Designing a nanobody against flagellar protein FlbD

Target, the bacterial flagellar protein FlbD: MIKLTGFNHKPFFINNELIEKIESTPDTVVTLTSGKKFVVIESPEEIISRIVDFKRKYTLENPEVIK

Starting nanobody, numbered sequentially rather than by an antibody scheme: QVQLQESGGGLVQAGGSLRLSCAASGGTSDLIYMAWFRQAPGKAREFAAGIDLIDGSTDYEDSVKGRFTISRDNAKNTMYLQMNSLKPEDTAVYYCAALSSYWDPRRGAPVERAYWGKGTQVTVSS

Backbone model:
């Protein structure tokens, strides 16, 4: 999950594995695999950075602790 | 398709007031949100005030809260920003923005789109 901010300035969390496309036209538009599109204030580069940071944290906290 | 026209900017002394207007035209029936953003020289464009067109709720950036009031006239598709107790740091280009949301039958899903005005200059002298 990553945190984004809608064009209406309200924060929300999104399952980043459901993101199909991120584009700038000129606003940042996120397209989900469901076909839903929403406008966010973050740049595509910021969104990608947050996805990368989430995956690094998940990988480092990975299942070597699984019983 | 949606066109936004700002007006009411100008030069004003610190402590003064201005009222900005944003007239929306074109396909305005899908608009769900309108807002004012501002961009000071050398800075990024930032949110100032917004109004939800469905429930009428308003939101303000902390530095303008209590001084600025956003409102709208539904009959005229016009949004206003009343700016009181203006400070030199309020100097910026003010942009009107709108968000539409419509059902796209080809996608079978809702689609948002943002629209921007060209901006109006507000200058607050000390």

Nothing here rests on measurement; every structure and every outcome is a computed prediction.

1. Problem: Relative to the starting nanobody, is the variant with V111I, E112V and A114P a tighter or a looser binder? Solution: Far looser, by prediction, so the starting design remains the parent. In the parent's CDR3, V111 rests against target K37, and A114 against target F7 and D27. Binder E112 pairs backbone to backbone with target K37, contacts F38 and hydrogen-bonds to the backbone of V39. The variant cannot be placed reliably on the target. Proline may distort this stretch of backbone, but the three substitutions cannot be judged separately.

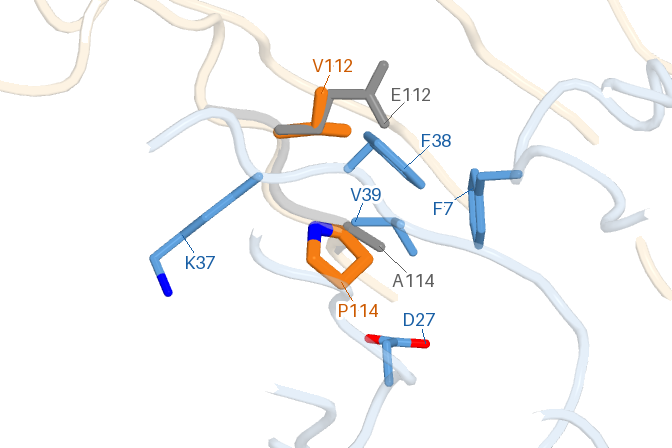
E112V and A114P, laid onto the parent's pose near target F7, D27, K37, F38 and V39, with old side chains gray, new ones orange and target residues blue. Dashes in these pictures mark polar contacts in a single prediction; only those that persist from model to model count as bonds in the text.

2. Problem: Does E112Q confer improved recognition of the target? Solution: No; predicted recognition is essentially unaffected, and the parent stays. Glutamine keeps the backbone pairing with target K37, the contact with F38 and the hydrogen bond to the V39 backbone. It has glutamate's length without its charge, which suggests that a negative charge is dispensable here.

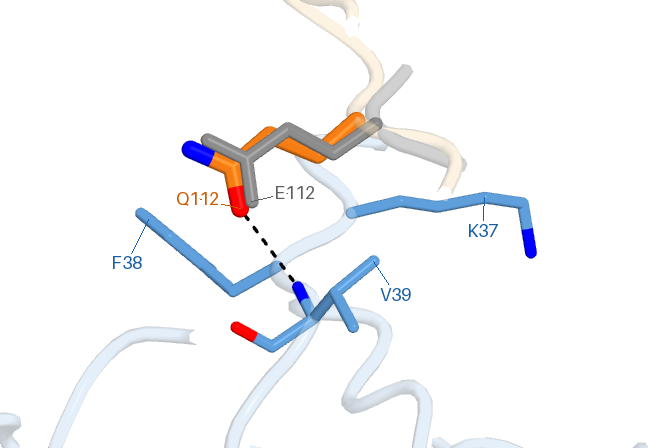
E112Q beside target K37, F38 and V39.

3. Problem: What does P110E do to binding? Solution: It strengthens predicted binding, and this variant becomes the parent. Both proline and glutamate at this CDR3 position lie against target K36 and form a backbone hydrogen bond with K37, so the contacts do not explain the gain. An acid may suit the neighboring lysines, although no salt bridge appears, or losing the proline ring may help the backbone follow the target strand.

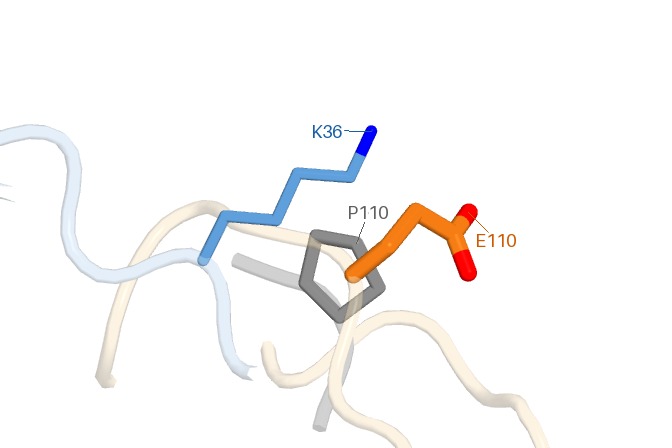
P110E beside target K36.

4. Problem: Is the L99M variant a tighter or a looser binder than the parent? Solution: Neither; computed affinity roughly matches the parent's, and leucine is retained. L99, in CDR3, touches two hydrophobic target residues, F7 and V39. Methionine keeps F7 and exchanges V39 for N8, while binder W116 gains packing against target D27. A nonpolar side chain of similar size appears to make an even trade.

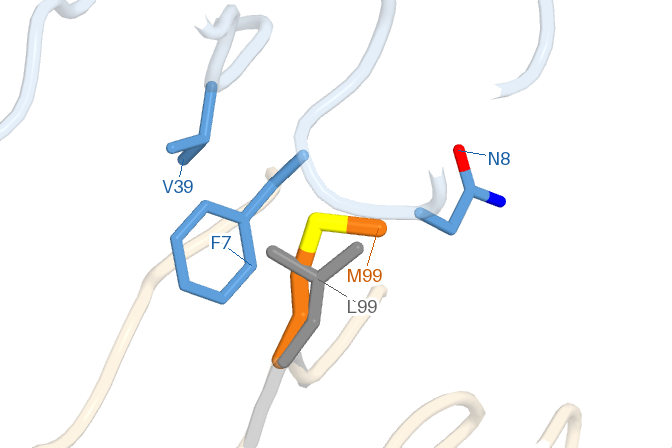
L99M among target F7, N8 and V39.

5. Problem: Does R107L improve recognition of the target? Solution: No, modelled recognition worsens, and arginine stays. R107, in CDR3, carries a positive charge close to that of target K37, but it also packs against that lysine. Leucine only grazes target S34 and G35, and binder E112 loses its packing against target V39. The lost contacts probably outweigh any relief from repulsion, so nearby like charges are not reason enough to replace a residue.

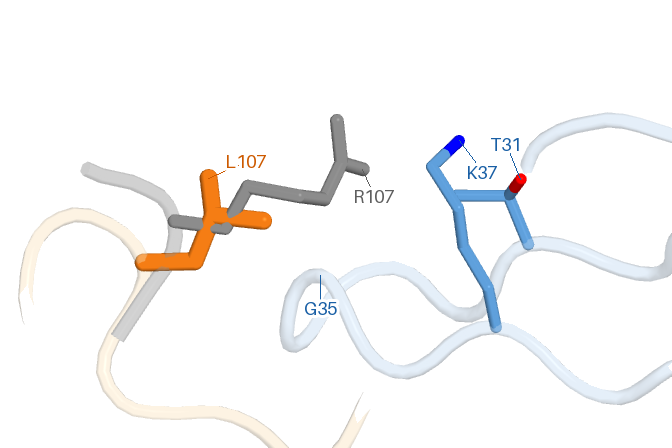
R107L with target T31, G35 and K37.

6. Problem: What do Y33W, E112Q and A114S together do to binding? Solution: They strengthen it in the prediction, and all three pass into the new parent. In CDR1, W33 meets target F7 and N8 as tyrosine does, but with a larger ring system. Q112 keeps its predecessor's hydrogen bonds and contact with target F38, though it no longer packs against V39. S114 stays against target F7 and adds a hydrogen bond to D27, while binder L99 gains contact with target N8. Since E112Q alone is neutral in variant 2, the larger ring or the new hydroxyl is the likelier source of the gain, but neither is isolated.

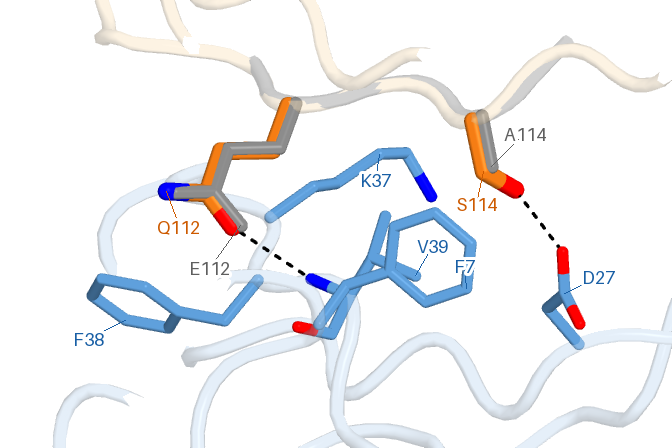
E112Q and A114S with target F7, D27, K37, F38 and V39.

7. Problem: Compared with the parent, does the variant with D59S, A109R and Q112D bind more tightly or more loosely? Solution: Much more loosely, as computed, and none of the three is kept. In the parent, D59 of CDR2 just brushes target H9, A109 of CDR3 sits against target G35 and K36, and Q112 runs along target K37 to V39. No dependable binding arrangement emerges for the variant. Arginine may be too bulky and positive beside K36, and aspartate may be too short to stand in for glutamine, but the cause remains unresolved.

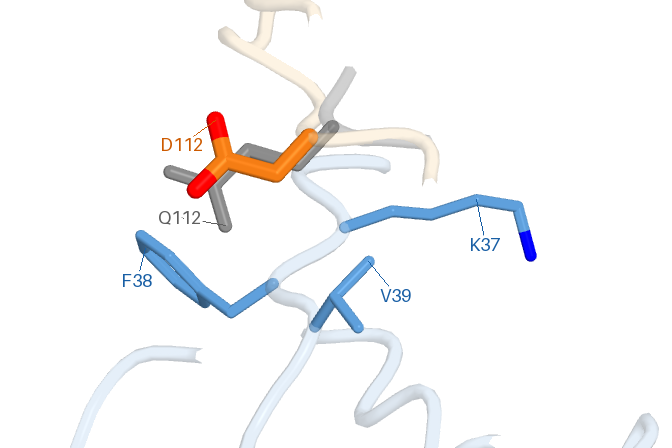
Q112D, laid onto the parent's pose beside target K37, F38 and V39.

8. Problem: Does L99G give better recognition of the target? Solution: No, predicted recognition worsens sharply, and the parent is unchanged. L99 contacts target F7, N8 and V39, whereas the glycine variant has no trustworthy placement at all. Removing the side chain presumably leaves a gap over a largely hydrophobic patch, and it may also make CDR3 more flexible.

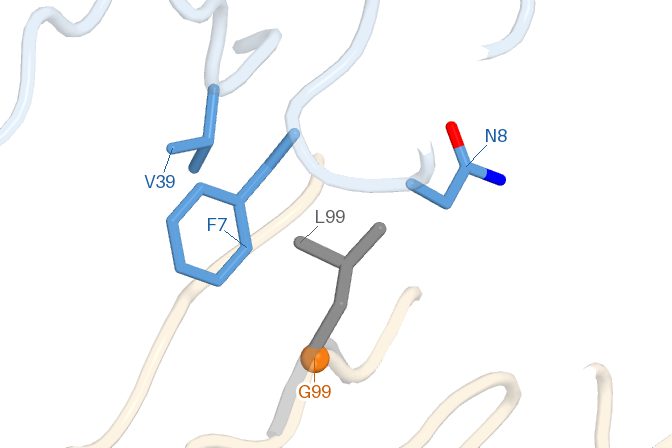
L99G, laid onto the parent's pose near target F7, N8 and V39.

9. Problem: What does L99M do to binding in the current parent? Solution: Nothing notable; predicted binding holds steady, and leucine again stays. Methionine preserves the contacts with target F7 and N8 and gives up the one with V39. Together with variants 4 and 8, this suggests that nonpolar bulk near F7 matters more than reaching V39.

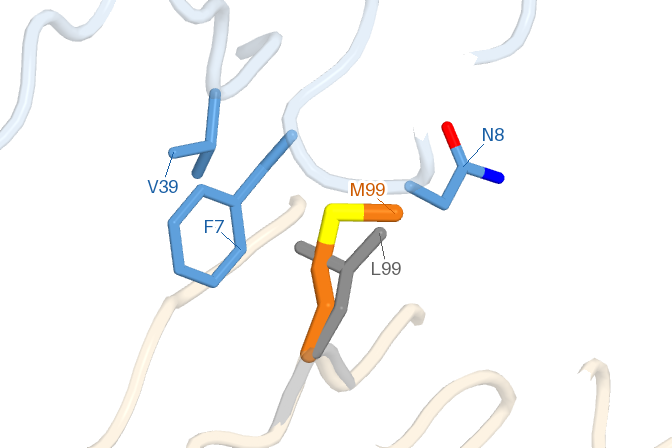
L99M beside target F7, N8 and V39.

10. Problem: Relative to the parent, is the W33Q variant a tighter or a looser binder? Solution: It is expected to be far looser, so tryptophan is retained. W33 lies against target F7 and N8. Glutamine still touches N8 and even hydrogen-bonds to its backbone, but loses F7. Elsewhere, binder W116 parts from target F7 and binder L99 from target N8, while the binder's framework residue F37 picks up a contact with F7. The new interactions apparently cannot replace the original aromatic packing around that phenylalanine.

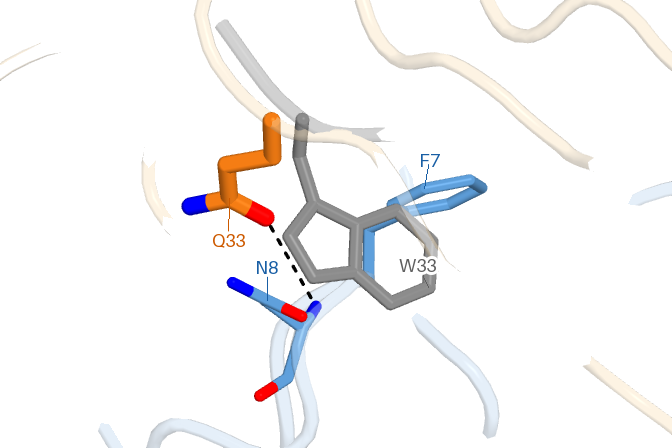
W33Q beside target F7 and N8.

11. Problem: Does D59E confer improved recognition of the target? Solution: Yes, computed recognition improves, and the variant becomes the parent. Aspartate at this CDR2 position scarcely reaches target H9, whereas glutamate both packs against the histidine and hydrogen-bonds to it. The charge is the same, so the benefit most likely comes from the reach of one extra methylene group.

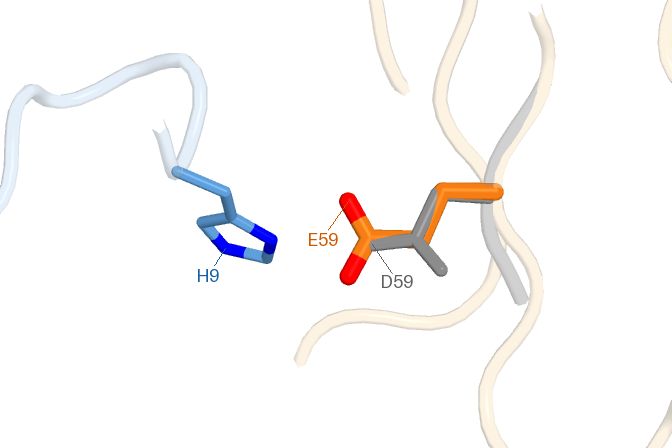
D59E beside target H9.

12. Problem: What does R113E do to binding? Solution: Very little; modelled binding stays level, and the substitution is not adopted. Arginine and glutamate alike make only glancing contact with target V39. Tolerance of a full charge reversal suggests that this CDR3 side chain contributes little, even though both its neighbors engage the target.

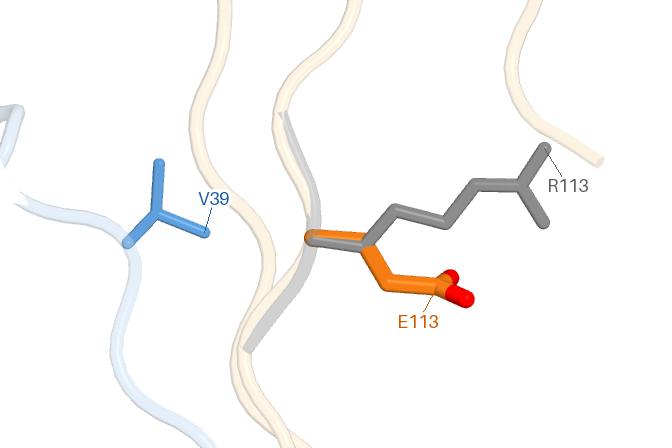
R113E near target V39.

13. Problem: Is the L99S variant tighter or looser in its binding than the parent? Solution: Far looser in the prediction, and the parent stands. Leucine's contacts with target F7, N8 and V39 give way to a complex too uncertain to interpret. Serine is small and polar, and probably covers this patch poorly. That fits the other variants here, in which methionine is tolerated and glycine is not.

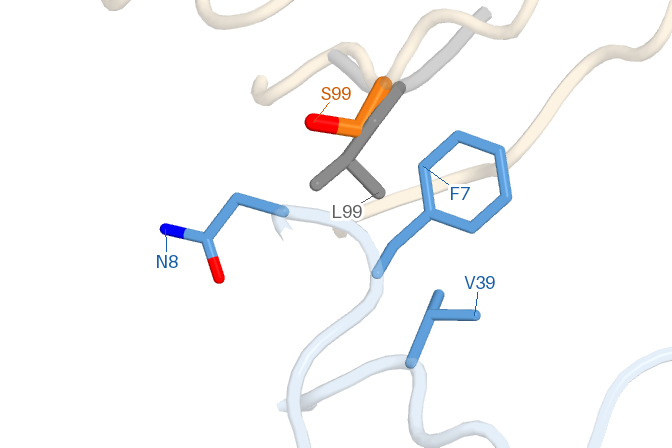
L99S, laid onto the parent's pose near target F7, N8 and V39.

14. Problem: Does L31I improve recognition of the target? Solution: No; predicted recognition is about the same, and leucine remains. Neither side chain keeps up a contact with the target. Position 31 belongs to CDR1, but lying in a CDR does not by itself put a residue in the interface.

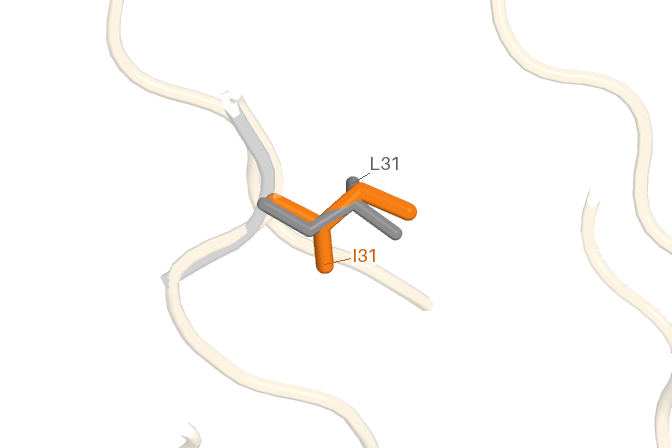
L31I, with no target residue close enough to be drawn.

15. Problem: What does Q112N do to binding? Solution: It greatly weakens predicted binding, so glutamine stays. Q112 pairs with the backbone of target K37, lies against F38 and hydrogen-bonds to the V39 backbone. Asparagine makes no lasting contact, and the nanobody shifts on the target. The amide group is the same but the side chain is one carbon shorter, so reach or backbone preference is probably responsible. This agrees with the tolerance of glutamate, and with the losses in variants 1 and 7, where valine and aspartate come with other substitutions.

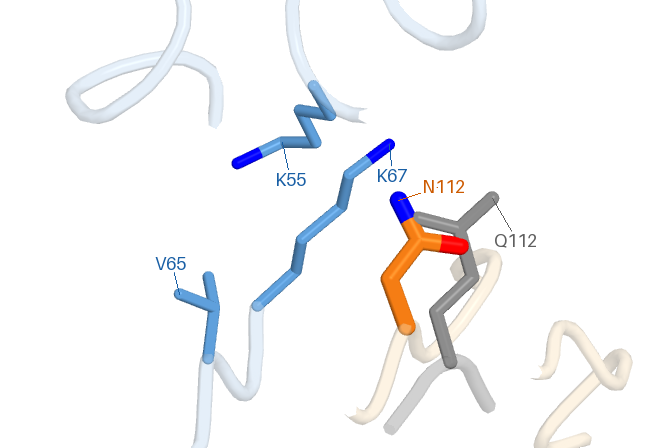
Q112N, with the parent laid onto the variant's pose and target K55, V65 and K67 drawn.

16. Problem: Relative to the parent, is the variant with W33F, E59D and E110D a tighter or a looser binder? Solution: Much looser, by computation, and the parent is kept. F33 still contacts target F7 and N8, though with a smaller ring, and binder F37 comes into contact with F7. D59 loses the hydrogen bond to target H9 and hardly reaches it. D110 preserves the backbone pairing with target K37. E59D undoes the gain of variant 11 and plausibly accounts for part of the loss, while the shares of the other two substitutions are unknown.

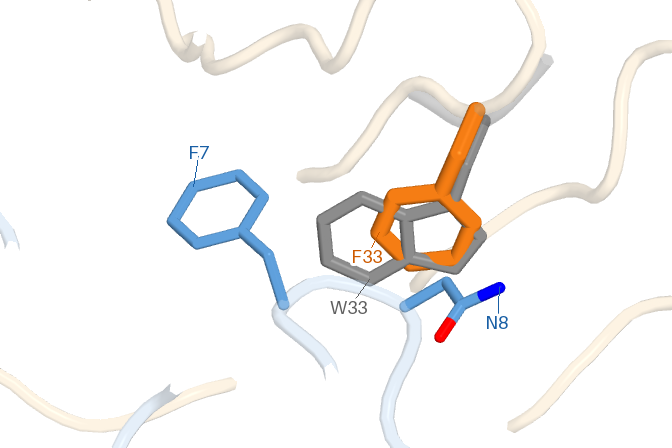
W33F beside target F7 and N8.

The best design overall carries Y33W, D59E, P110E, E112Q and A114S. It is predicted to bind far better than the starting nanobody, and its interface is modelled with confidence.

Its sequence: QVQLQESGGGLVQAGGSLRLSCAASGGTSDLIWMAWFRQAPGKAREFAAGIDLIDGSTEYEDSVKGRFTISRDNAKNTMYLQMNSLKPEDTAVYYCAALSSYWDPRRGAEVQRSYWGKGTQVTVSS

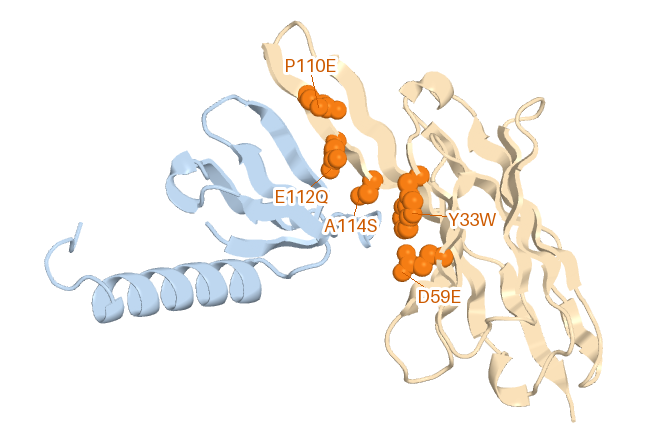
The whole final complex, with the target pale blue, the binder pale orange and the side chains that differ from the start as orange spheres.

The predictions favor a binder that surrounds target F7 with aromatic and nonpolar side chains, here W33, A97, L99 and the framework residue W116. Position 33 appears to need a large aromatic ring, and position 99 a bulky hydrophobic group such as leucine or methionine. Beside this cluster, binder S114 and W116 hydrogen-bond to target D27.

They also favor a CDR3 that runs along the target strand from G35 to V39, with binder positions 110 and 112 pairing with the backbone of K37. Glutamate is preferred to proline at 110, and either glutamine or glutamate serves at 112. Binder R107, A109 and V111 add packing along the same strand. At target H9, the longer acid E59 is preferred to aspartate and joins binder F47 in contacting the histidine. Binder D52 forms a salt bridge with target K10 in the final model, though no variant tests its worth.

The predictions argue against glycine or serine at 99, glutamine at 33, shorter side chains at 59 and 112, and leucine in place of R107. The substitutions tried at 31 and 113 make little difference. Where a side chain does engage this target, a single carbon of length can matter even when the chemical group stays the same.